The site on this sigma-70 family RNA polymerase sigma factor from Bacteroidota posed a mixed chemical problem. Its leucines and aromatic rings lie among lysines and arginines, so a binder has to cover greasy surface without leaving charges stranded. The starting design was a 78-residue helical minibinder. Nothing here was measured: structures and outcomes alike are computed predictions.

Target sequence: MILVKSGELNALSPLFEKYHVKLYNFFLRLTKNRSVSEDLVQSVFRRILSYRKSYNEEHLFKSWMYQIARNAHANHYRDNKIQISDYDDPEHIQVESDSAVEEMELESRKKTLYEALNGLQAEQKEIIELSRFQGLKYREIAEITGFSENAVKVKVHRALNKLRKLYFELA

Starting binder: HESPEEREYEEFMEKMDELQERANELEDEFLEKNPDDEDLEAEFDDAEDSFFIALVEGDLEGMEEILEKLEEVVEKVQ

Co-folded model of the target and the binder:
């Protein structure tokens, strides 16, 4: 409502700087596309400015921001799934190791991890992203998703167990 | 009636959650210091990746060692 009475870009600049990188990485891990991720980040902040809300508590803003981000990603996923419909998907061999350079053991395990993450269902990948990469507490994720805190804990643990199984199958 | 395997699994998951909370606190501290140092940022990111790999591998001792690394990186920020 009043939020831009003063036209305070300063009020939005610190929030933008604090969360810009986190949102970019959130979208990048989910979409694996830098250009799309940049567009989605801008879309989130455009919506924040459009609603012109002022939040005095960071956790309320964070929950609201991630709700917007989740919706933006879900819309993107649906649009791409419709546009890239096929049963004859030739393949998505993205991580053909270029192996021209001697790899560290850590780099090989990172590749395996990200392949395993991409093998998760979208909902499980998202809950791991929120809990382990974005570092949100289970209570915060509950606010974002609408599940109870206990249900979030169960969902996270199940997703991690599935990720572990996929990881060791690929290793 | 909880089997020994079920109790051990729950204790493992609770320990993992505890260690993850500590890592999250260190990330918050790192971001609050807002370092303008690309090498430190890369060092912190690499340690976070290693931490998650150790978590997926079930290596609690490795997670604890990497938490010490994260603490060291945070202490380097000026």

Edited residues always belong to the binder, and their contact partners to the target.

## Step 1: Position 57

Glu57 to Val replaced a helix 2 residue that salt-bridged target Arg109, hydrogen-bonded to Tyr167 and lay against Tyr167 and Phe168. The takeaway was that predicted binding deteriorated. Valine kept the aromatic packing but made neither polar contact, suggesting that the carboxylate mattered.

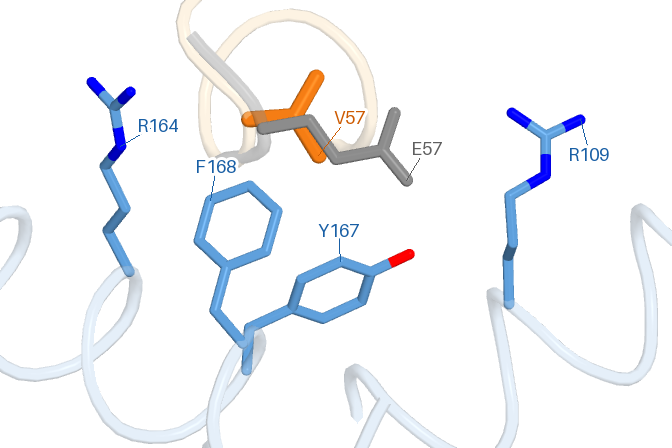
Glu57 to Val, with the old side chain gray, the new one orange, and target Arg109, Tyr167 and Phe168 blue. Here and below, any dashes link polar atoms that lie close in one sampled model; some don't hold up in repeat predictions, and the text doesn't count them.

## Step 2: Position 16

Met16 to Gln changed a helix 1 residue that only grazed target Arg164. With this edit, binding was expected to be comparable. Glutamine brushed Leu160, and so peripheral a position probably mattered little, although helix 2 shed some packing.

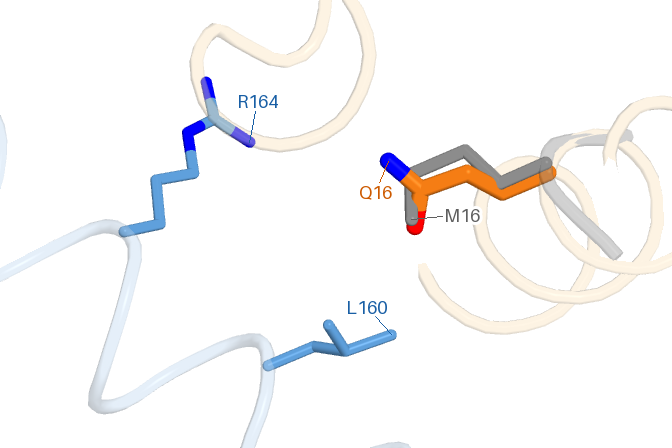
Met16 to Gln beside target Leu160 and Arg164.

## Step 3: Position 56

Val56 to Thr altered a helix 2 residue nestled against target Leu163, Arg164 and Tyr167. Modelling suggested that recognition was essentially unaffected. Threonine kept a backbone hydrogen bond with Arg164 and met Leu113, Leu163 and Tyr167, presumably because it shares valine's shape. The starting design remained the current lead.

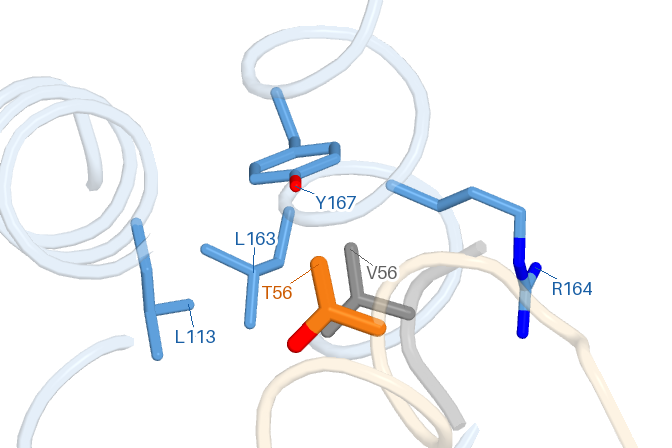
Val56 to Thr among target Leu113, Leu163, Arg164 and Tyr167.

## Step 4: Positions 13, 31, 53, 57

Met13 to Leu and Leu31 to Ile in helix 1 came with Ile53 to Leu and Glu57 to Asn in helix 2. Met13 had rested on target His157, Leu31 had grazed Lys22, Ile53 had covered Arg109 and Lys110, and Glu57 had paired with Arg109. The variant showed a predicted loss in affinity. Positions 13 and 31 kept their partners and Leu53 shifted toward Leu113 and Tyr167, but Asn57 lost glutamate's polar contacts. That echoed step 1, though the Asp49 salt bridge to target Lys110 also went.

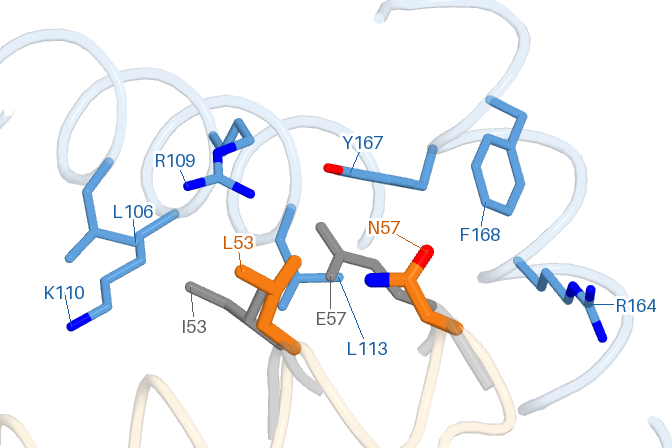
Ile53 to Leu and Glu57 to Asn near target Arg109, Leu113 and Tyr167.

## Step 5: Positions 17, 24, 31, 55

The edits were Asp17 to Gln, Asn24 to His, Leu31 to Phe and Leu55 to Ile. In helix 1, Asp17 had salt-bridged target Arg132 and hydrogen-bonded to Tyr138 and His157, Asn24 had bonded to the Gly135 backbone, and Leu31 had skimmed Lys22. Helix 2's Leu55 had leaned on Leu160. Modelled binding deteriorated. His24 bonded to the Arg132 backbone and Phe31 reached Lys18, but Ile55 sat loosely and Gln17 retained only Tyr138. The broken aspartate network was a plausible cause.

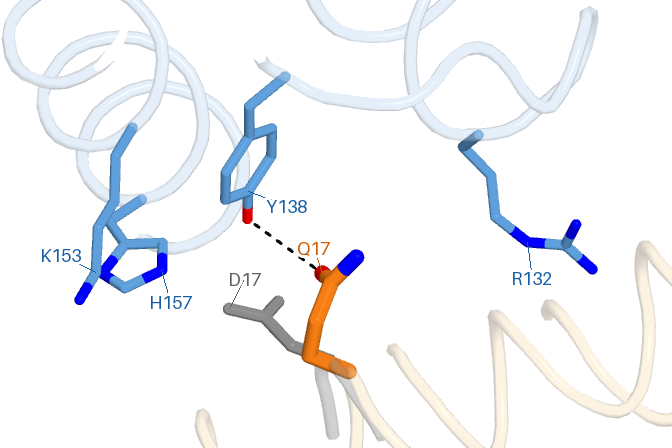
Asp17 to Gln beside target Arg132, Tyr138 and His157.

## Step 6: Positions 17, 27, 52, 53

Asp17 to Leu and Glu27 to Met replaced helix 1 acids paired with target Arg132 and Lys22. In helix 2, Phe52 to Ala removed a ring lodged among Leu113, Arg132, Phe133 and Leu163, and Ile53 to Lys changed the contact with Arg109 and Lys110. Binding was predicted to be far poorer. No reliable bound arrangement emerged, so contacts could not explain the result, though lost acids and an added lysine would likely suit this basic surface badly.

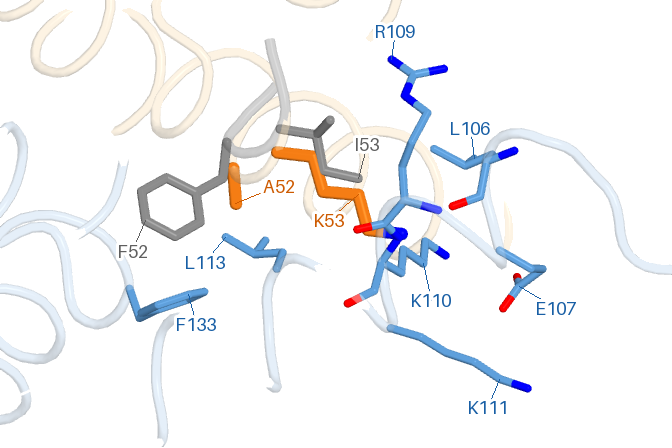
Phe52 to Ala and Ile53 to Lys, laid onto the earlier pose, near target Arg109, Lys110, Leu113 and Phe133.

## Step 7: Positions 13, 16, 32, 42

Met13 to Trp and Met16 to Gln changed residues touching target His157 and, faintly, Arg164. Glu32 to Asp (helix 1) and Ala42 to Lys (helix 2) changed residues without steady partners. Modelling suggested enhanced recognition, and all four edits entered the current lead. Trp13 spread across His157, Leu160 and Asn161, while Asp32 salt-bridged Lys18 despite nearby target Glu58. Gln16 stayed marginal and Lys42 unengaged. The broad indole or the new charge pair may have helped, but neither was tested alone.

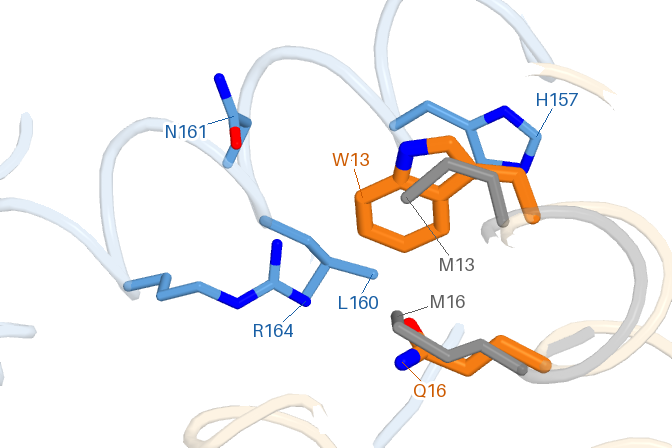
Met13 to Trp and Met16 to Gln beside target His157, Leu160 and Asn161.

## Step 8: Positions 13, 17, 27, 31

Trp13 to Tyr, Asp17 to Gly, Glu27 to Lys and Leu31 to Met altered helix 1 contacts centred on target His157, Arg132, Lys22 and Lys18, respectively. Computed affinity fell far below the current lead's. Tyr13 made only glancing contact and the other three disengaged, which probably left this helix with little grip.

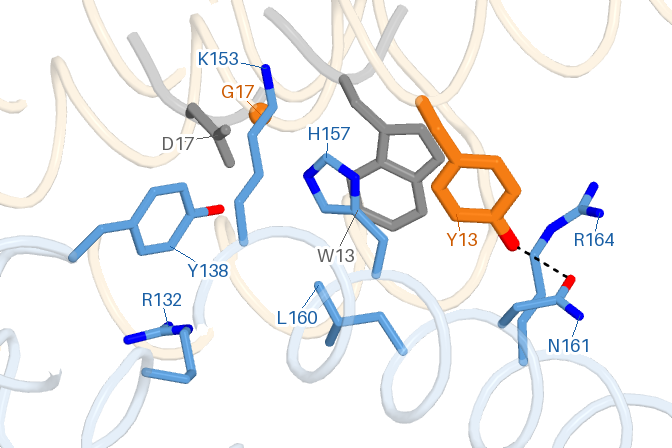
Trp13 to Tyr and Asp17 to Gly near target Arg132, Tyr138 and His157.

## Step 9: Position 52

Phe52 to His exchanged the ring then surrounded by target Leu113, Ile128, Arg132, Phe133 and Leu163. Here predicted binding improved, and the variant became the current lead. Histidine packed less widely, keeping Phe133, but hydrogen-bonded to the Arg132 backbone, as binder Gln20 now did too. Satisfying that polar backbone apparently outweighed the lost hydrophobic contact.

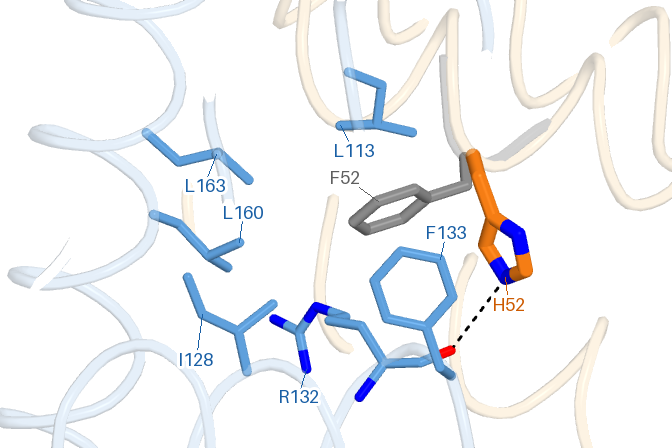
Phe52 to His among target Leu113, Arg132, Phe133 and Leu163.

## Step 10: Positions 9, 20, 24, 42

Tyr9 to Leu, Gln20 to Arg and Asn24 to Arg in helix 1 accompanied Lys42 to Leu. Tyr9 had brushed target Asn161, Gln20 and Asn24 had bonded to the Arg132 and Gly135 backbones, and Lys42 had been free. Binding was expected to be much poorer. Both arginines kept those bonds, but Arg24 approached target Lys62 and Lys137, and binder His52 lost its hydrogen bond. Neither leucine engaged. Charge repulsion and the lost bond may both have contributed.

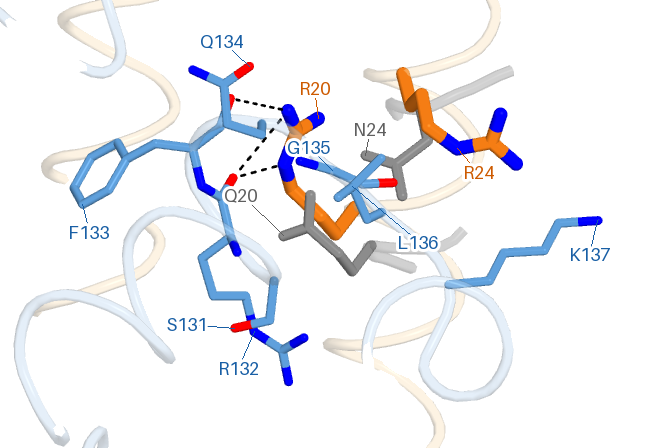
Gln20 to Arg and Asn24 to Arg beside target Arg132, Gly135 and Lys137.

## Step 11: Position 56

Val56 to Thr returned, with valine now seated against target Leu113, Leu163 and Tyr167. Modelling suggested severely hindered recognition, and no dependable complex was obtained. The same edit had been neutral in step 3. Perhaps the intervening edits had made this nonpolar contact more important, but there were no contacts to confirm that.

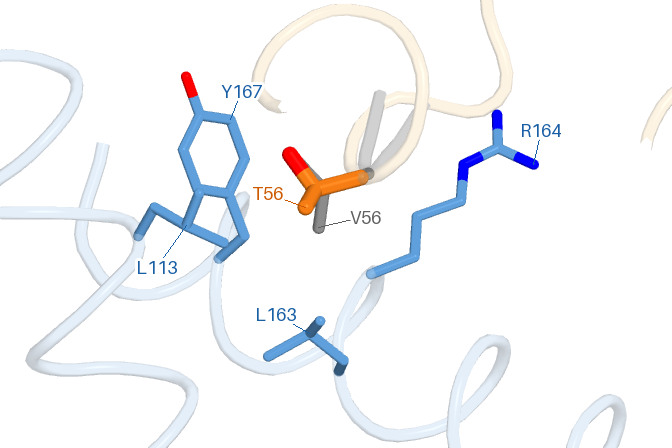
Val56 to Thr, laid onto the earlier pose, near target Leu113, Leu163 and Tyr167.

## Step 12: Positions 16, 21, 27, 56

Gln16 to Asn, Glu21 to Pro, Glu27 to Ala and Val56 to Leu came together. Gln16 had skimmed target Arg132 and Leu160, Glu21 had grazed Lys137, Glu27 had paired with Lys22, and Val56 had occupied the Leu163 patch. The binder showed a large predicted loss in affinity. Leu56 still packed and Asn16 bonded to Arg132, but the salt bridges from binder positions 17 and 27 disappeared. Proline may also have strained helix 1.

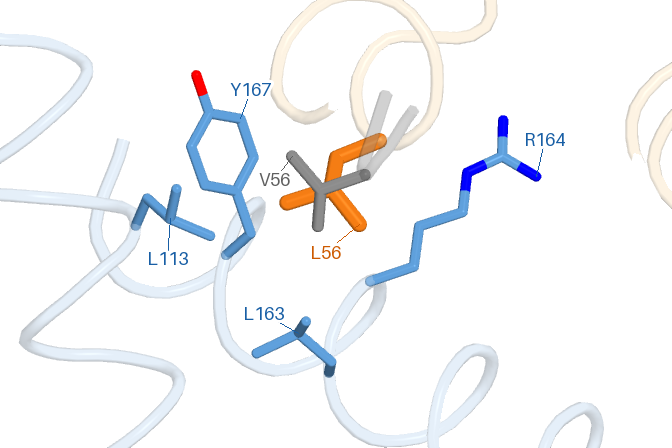
Val56 to Leu beside target Leu163, Arg164 and Tyr167.

## Step 13: Positions 16, 31, 49, 53

Gln16 to Met and Leu31 to Phe joined Asp49 to Tyr and Ile53 to Met. Gln16 had been marginal and Leu31 had touched target Lys18. In helix 2, Asp49 had salt-bridged Lys110, and Ile53 had covered Arg109 and Lys110. The upshot was that computed binding deteriorated. Met16 found no partner, Phe31 kept Lys18, Tyr49 lay on Leu106 and Lys110, and Met53 reached Leu113 and Tyr167. The new packing perhaps failed to repay the lost salt bridge.

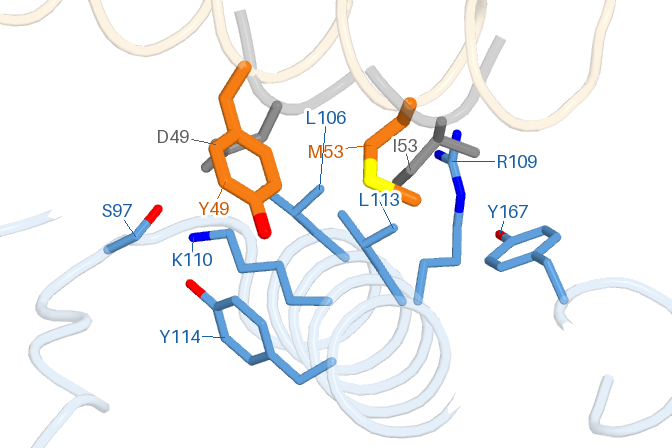
Ile53 to Met and Asp49 to Tyr near target Leu106, Arg109 and Lys110.

## Step 14: Position 21

Glu21 to Asp shortened a helix 1 acid that scarcely reached target Lys137. Binding was predicted to be comparable, and the current lead stayed. Aspartate had no steady partner, but there was probably little to lose.

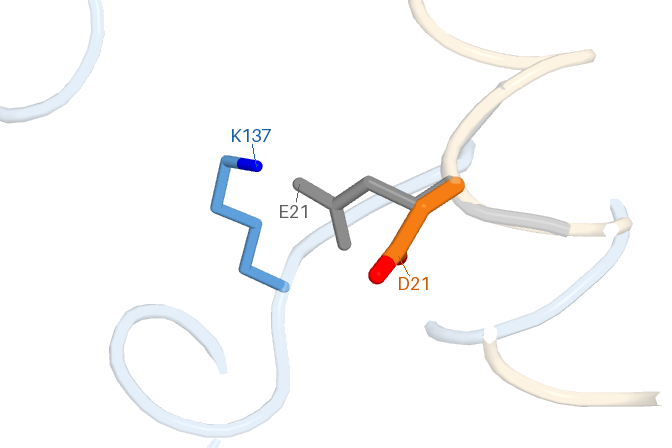
Glu21 to Asp near target Lys137.

## Step 15: Position 24

Asn24 to Gly removed the side chain bonded to the backbone of Gly135, in a target loop. Modelling suggested little effect on recognition, and the edit was not kept. Glycine merely brushed Gly135, so that hydrogen bond seemed dispensable, possibly because water could replace it.

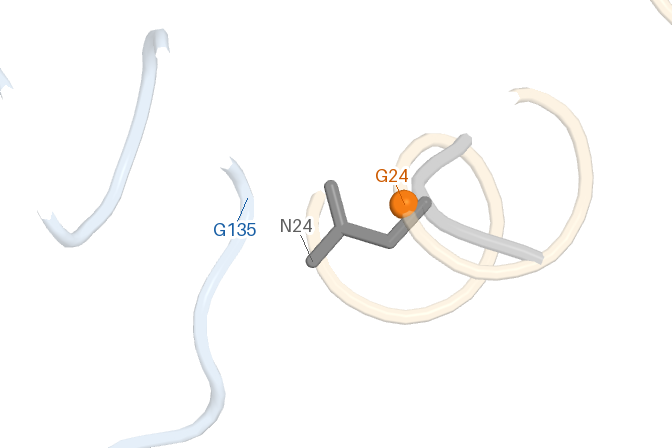
Asn24 to Gly beside target Gly135.

## What the predictions favor

The best design came from step 9 and was predicted to bind better than the start. It carried Met13 to Trp, Met16 to Gln, Glu32 to Asp, Ala42 to Lys and Phe52 to His.

Final binder: HESPEEREYEEFWEKQDELQERANELEDEFLDKNPDDEDLEKEFDDAEDSFHIALVEGDLEGMEEILEKLEEVVEKVQ

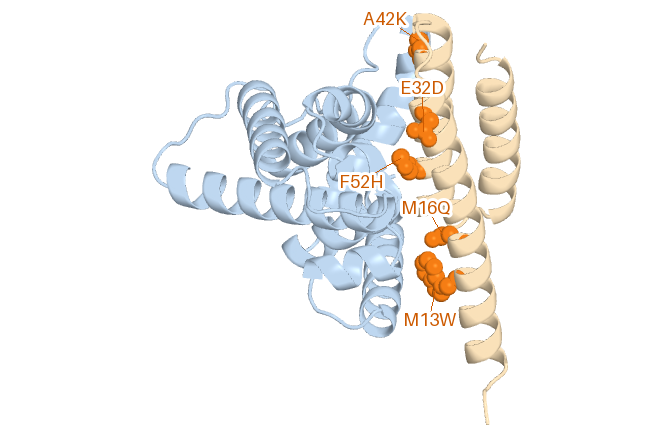
The final complex, with the target pale blue, the binder pale orange and side chains differing from the start as orange spheres.

The predictions favor acids facing this target's basic residues, interspersed with close packing. Single edits gave the firmest evidence: glutamate at binder position 57 for target Arg109 and Tyr167, histidine at 52 for the Arg132 backbone and, in the final design, valine at 56 for the leucine patch.

Grouped edits more tentatively support binder Asp17, Glu27, Asp32 and Asp49 opposite target Arg132, Lys22, Lys18 and Lys110, with tryptophan at 13 and isoleucine at 53. Positions 16, 21 and 24 each tolerated a substitution. The predictions argue against trading salt bridges for hydrophobic bulk, placing positive charge near target lysines, putting proline within a helix, and assuming that a neutral edit will stay neutral once the rest of the binder has changed.